# Engineering a minibinder against an F-box domain-containing protein

The target is an F-box domain-containing protein from Agaricales.

Target sequence: MESSWHLPDEIIKEILTPALQVPDEIFSDTGSVSPFATYDESTSALLVVCKSWLRVSTPLLYNVVVLRSKAQAQALARSLCGNKLLGTFIKKLRLEGSFGPSIEKIVNLAPNITDLCLTLNIWSSDSVSGIRRAFPKMNPRRLVICDSNQRHSDNNPGRELCDALLLWIRTWNQESLIGGLAHRAES

Starting binder sequence: MDDDYPNFRIEIIRDDDDDDDGPLRVRVKNSGKNSSSLSGRLAKEIKEIAAFRAKLRRKKKKQ

Co-folded model of the target and the binder:
């Protein structure tokens, strides 16, 4: 009998899930002030306690990813490139901006995204090309779009984001939609 | 200044029961004041897409 001083991974997961899980109402929050504006440094401290807890907590930590800056997106993209297993843990992705080309890299390495949350309130200097190229590479079950309705309606990147969203939503599950359109046109 | 400013939200859920092309369920909240805004346009067009997909689905079931 080897030493079984360690808790089984499933028990560690049950302990860590309440501490690391992001409630759905927080993930999809559309308030004008992001619930993620204040970091919780205590979850990072849990990850350095021991290697077995790091192994179990890493999938839980990556389950919900929130990007609030271009630097965060770039750092995540580098981490996912360095360890491609990490991207497979990402199920829910919240983007509080457009963040350039790093978004496409992240999505390429995150094949299991089921929930996407976006904001229309993006800066006029932001580029939407990365997220536009990322949209067709995702097949989420849920899309949440929010807008604080402050200073946005004359924003060129905001209009580009909406156009890209509509094109993507129109072709969501494209095979079925294209077949229906072709049948109607031929008749 | 306005702590109670209402937020616009669109939630789209793809219902994947037995078919991969299930209907889109669209929920819009706090959008009534934005009929000419970017978010109002988006909500209108998304609802039109969902209606179109529902029409296509009904045609497939009749066959």
């Amino acid at each position: 009998m080897e030493s079984s001083w360690h808790l089984p991974d499933e028990i560690i997961k049950e302990i860590l899930t309440p501490a690391l899980q992001v409630p759905d109402e927080i993930f999809s929050d559309t308030g004008s002030v992001s619930p993620f504006a204040t970091y919780d440094e205590s979850t990072s401290a849990l990850l350095v306690v021991c290697k077995s807890w790091l192994r179990v907590s890493t999938p839980l930590l990556y389950n919900v990813v929130v990007l609030r800056s271009k630097a965060q997106a770039q750092a995540l993209a580098r981490s996912l490139c360095g360890n491609k297993l990490l991207g497979t843990f990402i199920k829910k992705l919240r983007l509080e901006g457009s963040f350039g080309p790093s978004i496409e890299k992240i999505v390429n390495l995150a094949p299991n995204i089921t929930d996407l949350c976006l904001t229309l309130n993006i800066w006029s200097s932001d580029s939407v090309s990365g997220i536009r190229r990322a949209f067709p590479k995702m097949n989420p079950r849920r899309l949440v779009i929010c807008d604080s309705n402050q200073r946005h309606s004359d924003n060129n990147p905001g209009r580009e984001l909406c156009d890209a969203l509509l094109l993507w939503i129109r072709t969501w599950n494209q095979e079925s939609l294209i077949g229906g359109l072709a049948h109607r046109a031929e008749s | 200044m306005d702590d109670d400013y209402p937020n616009f939200r669109i939630e789209i859920i793809r219902d994947d029961d037995d078919d991969d092309d299930g209907p889109l369920r669209v929920r819009v909240k706090n959008s009534g004041k934005n009929s000419s805004s970017l978010s109002g346009r988006l909500a209108k067009e998304i609802k039109e897409i969902a209606a179109f997909r529902a029409k296509l689905r009904r045609k497939k079931k009749k066959q």

Computation, not experiment, underlies every structure and binding effect described here.

## Round 1

The binder first receives R14N/L24D/E45Y/R53S. Its Arg14 hydrogen-bonds to target Asn139, Leu24 and Arg53 contact target Trp172, and Glu45 rests against target Leu166. Once these edits are introduced, predicted binding becomes far weaker, so the starting design remains the current lead. No reliable pose emerges, and no single edit can be blamed.

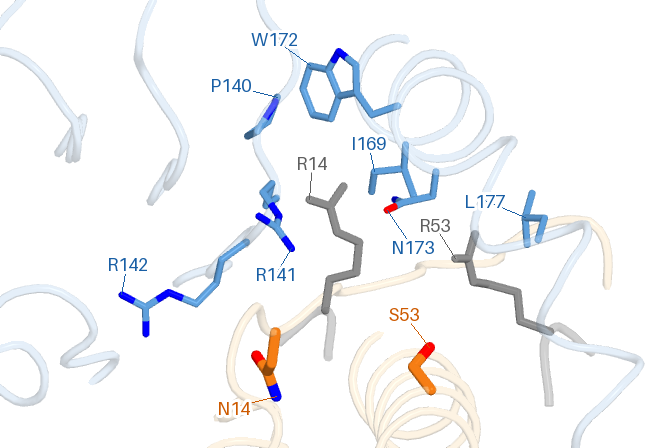
R14N/R53S near target Arg141 and Trp172, with old side chains gray, new ones orange and target residues blue. Each close-up shows one of several predicted models, with close polar atoms joined by dashes; some don't hold up in repeat predictions, and the text doesn't count them.

## Round 2

Y5S/E11W replaces Tyr5, which touches target Ser148, and Glu11, which forms a salt bridge with target Arg142. Evaluated computationally, the pair hurts binding severely. The new contacts are uncertain, but tryptophan cannot preserve the charge pairing, which may contribute.

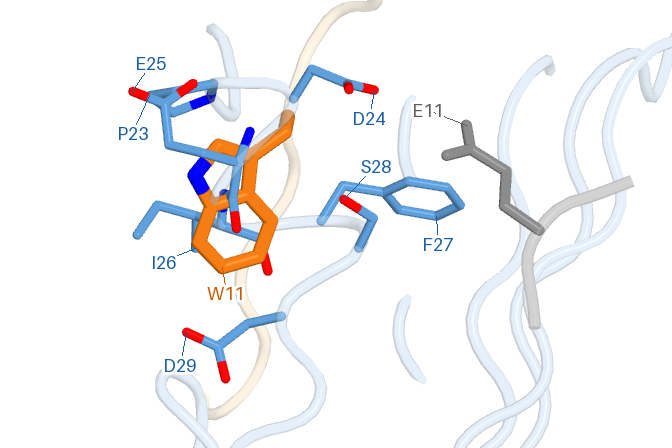
E11W overlaid on the earlier pose, near target Asp24, Phe27 and Ser28.

## Round 3

E11D/D21P/L42R/F52R alters the salt-bridging Glu11, the peripheral Asp21 and Phe52, and Leu42, a helix residue nestled against target Leu120, Ile145, Cys162 and Leu166. If these edits are introduced, binding is expected to weaken greatly. The binder cannot be placed reliably; a charge in that hydrophobic patch is a plausible cause.

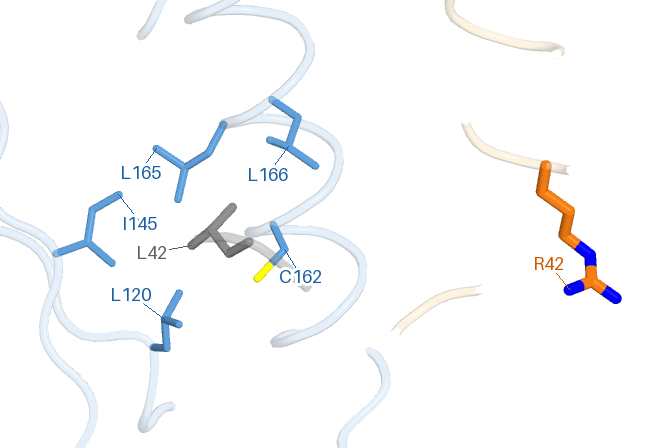
L42R overlaid on the earlier pose, among target Leu120, Ile145, Cys162 and Leu166.

## Round 4

Next comes Y5D/R9K/I12V/F52E. In the binder's first strand, Arg9 contacts target Ser28, Thr30 and Val144, and Ile12 contacts target Leu143 and Trp172. Tyr5 touches target Ser148, while Phe52 grazes target Leu177. Swapped into the current lead, these edits leave predicted binding about the same and are not kept.

Lys9 retains arginine's contacts without its closeness to the like-charged target Arg142, and Glu52 pairs with target Arg170. However, Asp5 loses contact, and Val12 keeps its backbone bond to target Leu143 but not its packing there. Gains and losses may cancel.

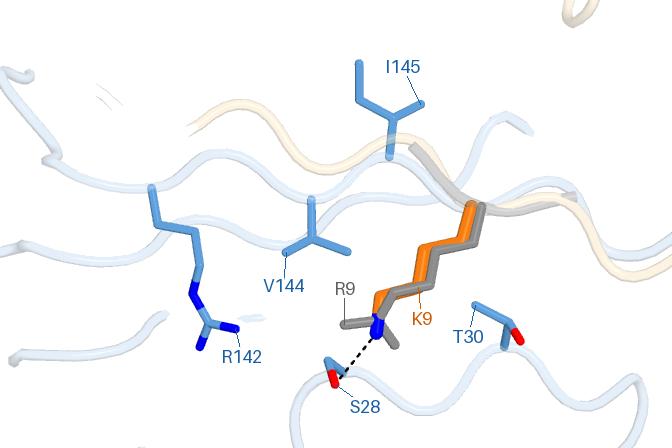
R9K beside target Ser28, Thr30, Arg142 and Val144.

## Round 5

N7E/F8D changes Asn7, hydrogen-bonded to the backbone of target Thr30, and Phe8, which lies against target Asp147 and pairs with its backbone. With both introduced, the design becomes a much weaker binder in the model. There is no dependable pose, though repulsion between the new acids and target Asp147 is possible.

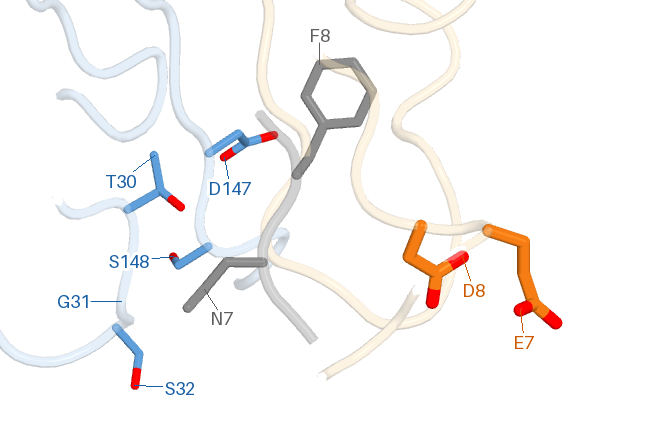
N7E/F8D overlaid on the earlier pose, near target Thr30 and Asp147.

## Round 6

In P6T/I12E/L24Q/K60A, Pro6 and Lys60 only brush the target, whereas strand residues Ile12 and Leu24 both cover target Trp172. On evaluation, the set badly hurts predicted binding. The pose is unresolved, but polar side chains probably suit this aromatic surface poorly.

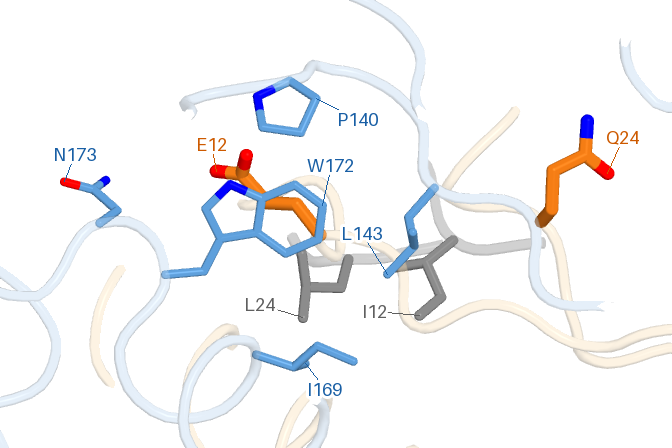
I12E/L24Q overlaid on the earlier pose, near target Leu143 and Trp172.

## Round 7

R14L/L56M replaces Arg14, bonded to target Asn139 and Arg141, and Leu56, which leans on target Leu177. If the pair is introduced, binding is predicted to weaken.

Leu14 keeps the backbone bond to target Arg141 and packs against target Pro140, Trp172 and Asn173, but loses the bond to target Asn139. Binder Ile12 and Leu24 lose their packing against target Trp172, and Met56 makes no lasting contact. The leucine may displace useful contacts rather than add to them.

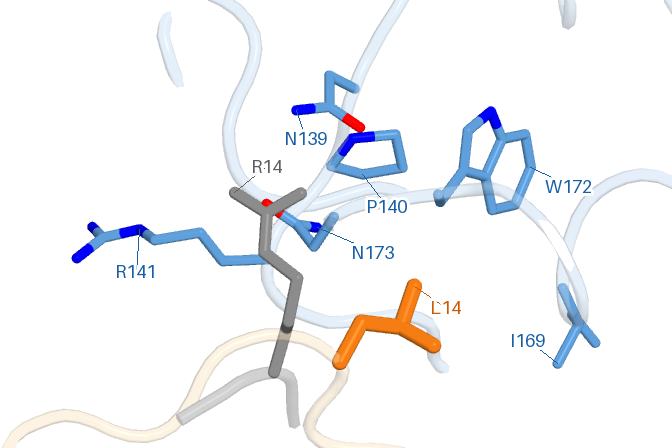
R14L among target Asn139, Pro140, Arg141 and Trp172.

## Round 8

I12E/R14D/N34L/R53L changes Ile12 and Arg14, which pair with target Leu143 and Arg141, along with the marginal Asn34 and Arg53, bonded to the backbone of target Trp172. Swapped into the current lead, the edits sharply impair modelled binding. No trustworthy pose results, although lost hydrophobic packing at binder position 12 could contribute.

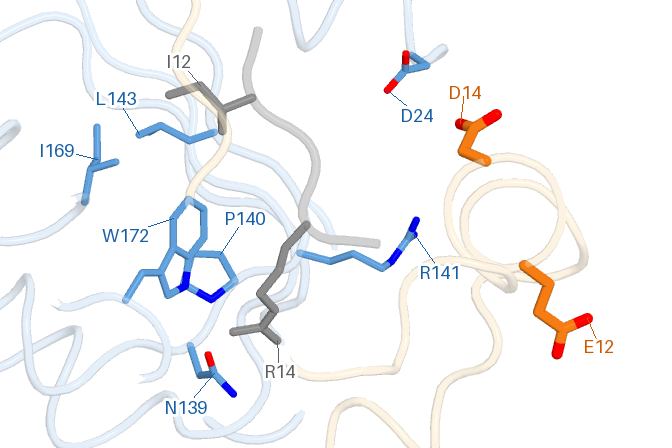
I12E/R14D overlaid on the earlier pose, near target Arg141, Leu143 and Trp172.

## Round 9

I12K/R14D revisits the two strand residues facing target Leu143 and Arg141. Once it is introduced, predicted binding becomes far weaker, with no clear pose. Both charges have now fared poorly at binder position 12, suggesting a hydrophobic preference, though R14D could also explain this result.

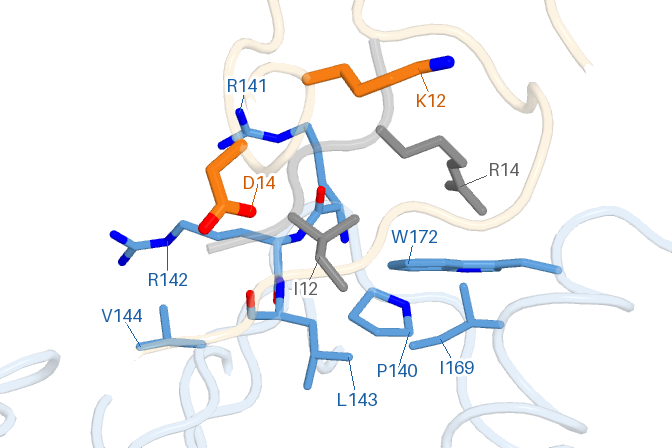
I12K/R14D overlaid on the earlier pose, near target Arg141, Leu143 and Trp172.

## Round 10

Y5R/R9H/R41S/I46Q replaces Tyr5 and Arg9, which touch target Ser148 and Ser28, and two helix residues: Arg41, salt-bridged to target Asp163, and Ile46, against target Ile169. Evaluated together, the edits greatly hurt computed binding. The new contacts are unknown, but giving up both a charge pair and a hydrophobic side chain may loosen the helix.

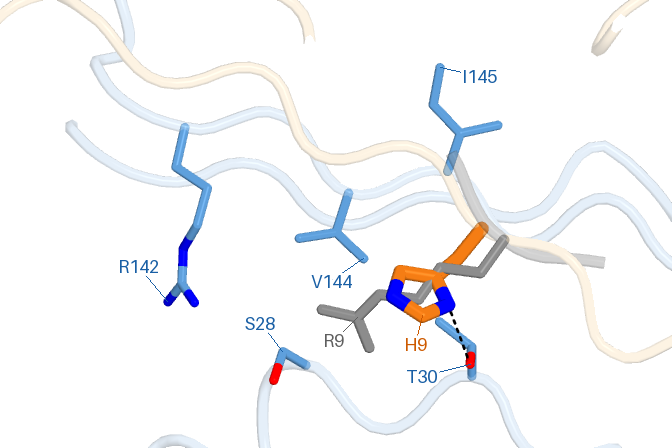
R9H near target Ser28, Thr30 and Val144.

## Round 11

In Y5E/D20G/R27P/F52E, Tyr5 touches target Ser148, the Asp20 backbone bonds to target Asn173, and Arg27 and Phe52 make little or no contact. If the set is introduced, binding is expected to fall steeply, so the starting design remains the current lead. No reliable contacts explain this, though proline may disrupt the binder's second strand.

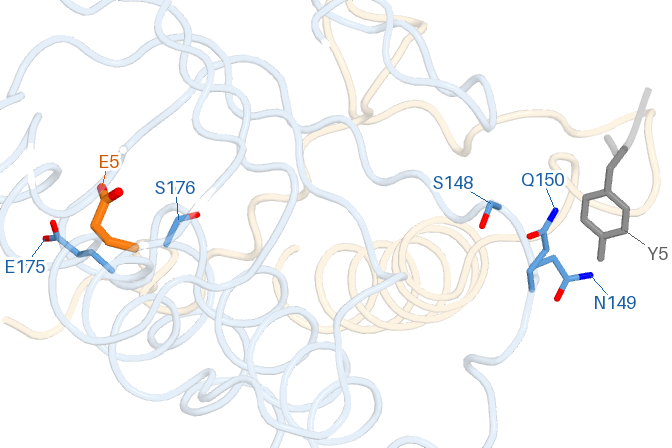
Y5E overlaid on the earlier pose, near target Ser148, Asn149 and Gln150.

## Round 12

P6Y/F8W replaces loop residue Pro6, which skims target Ser148, and Phe8, paired with target Asp147. Swapped in, the pair boosts predicted binding, and this variant becomes the current lead.

Tyr6 hydrogen-bonds to target Asp147, forms a backbone bond with target Asn149 and packs against both. Trp8 keeps only the backbone bond to target Asp147, and binder Leu56 loses its packing. Unlike proline, tyrosine has a backbone NH to donate, so extended strand pairing may explain the gain, although neither edit is tested alone.

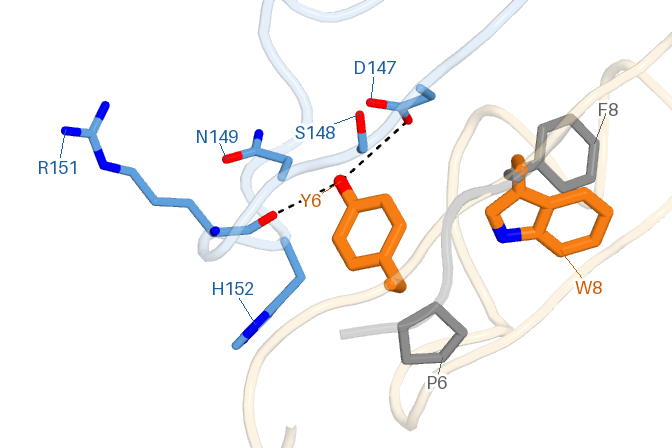
P6Y/F8W beside target Asp147, Ser148 and Asn149.

## Round 13

Y5M/Y6V/E11D/L42A changes Tyr5, now against target Gln150, Tyr6 at target Asn149, Glu11 at target Arg142, and Leu42 in the hydrophobic patch. Once edited, the design becomes a far weaker predicted binder. Its pose is uncertain, but alanine probably leaves the patch underfilled, and valine lacks tyrosine's reach.

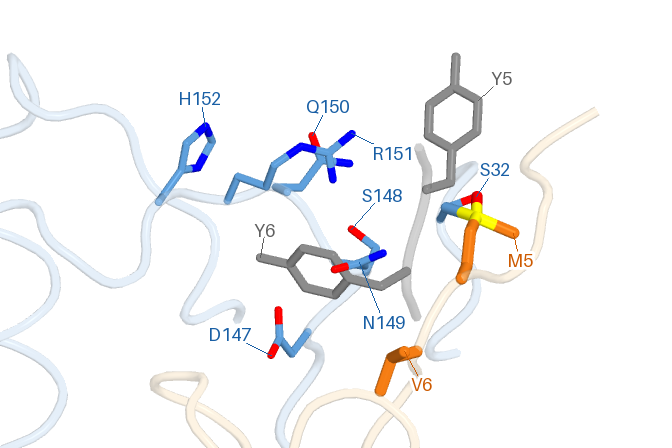
Y5M/Y6V near target Asp147, Asn149 and Gln150.

## Round 14

R9H/L42E replaces Arg9, bonded to target Ser28, and Leu42, whose neighbours include target Ile145 and Leu166. Evaluation predicts that the pair hurts binding severely. No credible pose is found; burying a carboxylate is probably costly, though histidine may share the blame.

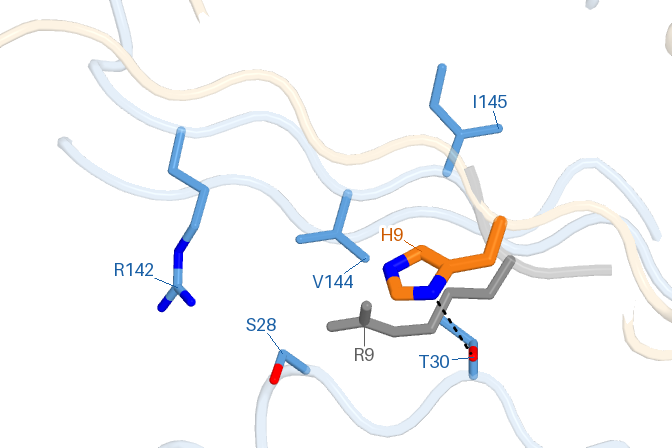
R9H near target Ser28, Arg142 and Val144.

## Round 15

R9K/G22E/I46L/R53F alters Arg9 near target Arg142, the noncontacting Gly22, Ile46 against target Ile169, and Arg53, bonded to the backbone of target Trp172. If these edits are introduced, binding is predicted to improve, and all four join the current lead.

Leu46 reaches target Leu166 as well as Ile169, and Phe53 lies against target Arg170, Trp172 and Asn173. Lys9 again avoids the close like charge, while Glu22 makes no stable contact. Binder Ile12 gains target Ile145 as Leu42 loses target Leu120. Broader helix packing and reduced repulsion are plausible causes, but cannot be separated.

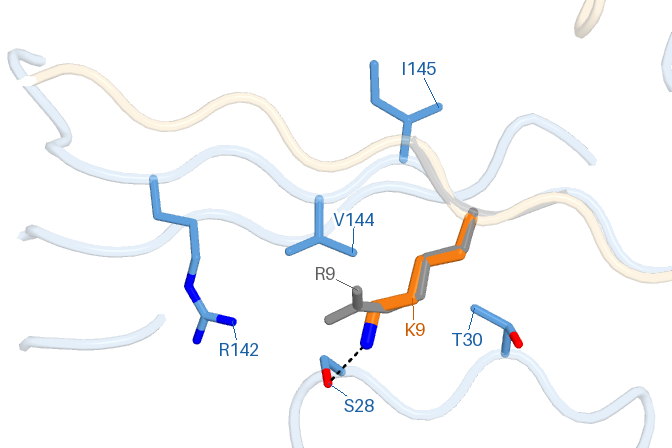
R9K beside target Ser28, Thr30 and Arg142.

## Round 16

I10V/I12V/L42Q/E45T shortens Ile10 and Ile12, paired with target Ile145 and Leu143, and replaces Leu42 and Glu45, both against target Leu166. Glu45 also forms a salt bridge with target Arg170. Swapped into the current lead, the set greatly impairs predicted binding. Without a dependable pose, the polar Gln42 and the missing Glu45 charge are only suspects.

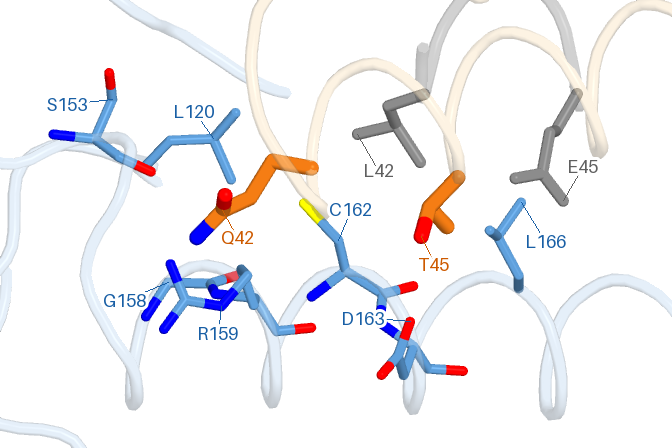
L42Q/E45T overlaid on the earlier pose, near target Cys162 and Leu166.

## Round 17

I10L/I13L/L46W/K60M changes Ile10, paired with target Ile145, Ile13 against target Arg142, Leu46 against target Leu166 and Ile169, and the noncontacting Lys60. Evaluated together, the edits badly hurt modelled binding and are dropped. The contacts are unresolved, but tryptophan may be too bulky where isoleucine and leucine fit.

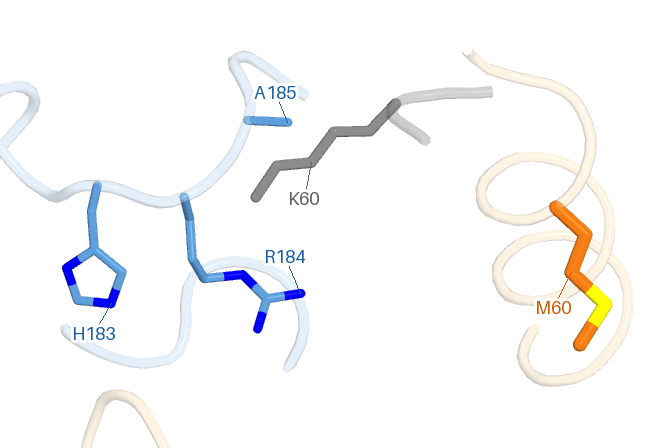
K60M overlaid on the earlier pose, near target His183, Arg184 and Ala185.

## What this target wants from a binder

The best predicted design comes from round 15 and carries P6Y/F8W/R9K/G22E/I46L/R53F.

Final binder sequence: MDDDYYNWKIEIIRDDDDDDDEPLRVRVKNSGKNSSSLSGRLAKELKEIAAFFAKLRRKKKKQ

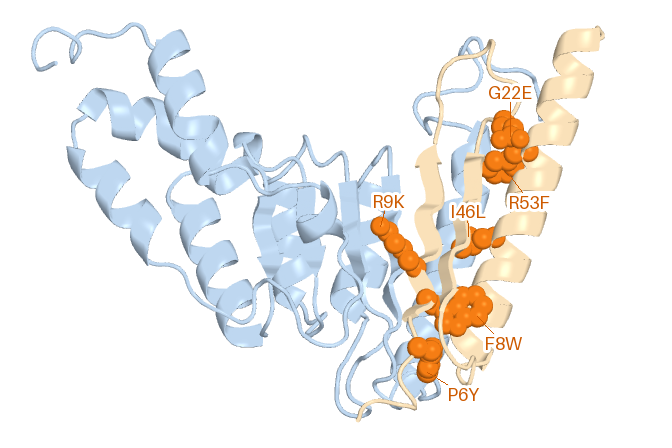
The final complex, with the target pale blue, the binder pale orange and side chains that differ from the start as orange spheres.

The predictions favor a binder whose backbone, at positions 6, 8, 10, 12 and 14, pairs with the target from Asn149 to Arg141. Along this stretch they favor aromatic residues at 6 and 8, lysine at 9, glutamate at 11 opposite target Arg142, a branched hydrophobic residue at 12, and arginine at 14 to bond with target Asn139.

They also favor hydrophobic cover for the target helix spanning Gly158 to Asn173, supplied by binder Leu24, Leu38, Leu42, Leu46, Ile49 and Phe53, with Glu45 pairing with target Arg170.

Because every round combines edits, preferences at single positions remain inferences. With that caution, the predictions favor avoiding charge at binder position 12, polar residues at 24, small, polar or charged residues at 42, polar or very bulky residues at 46, acids beside target Asp147, and proline within a strand.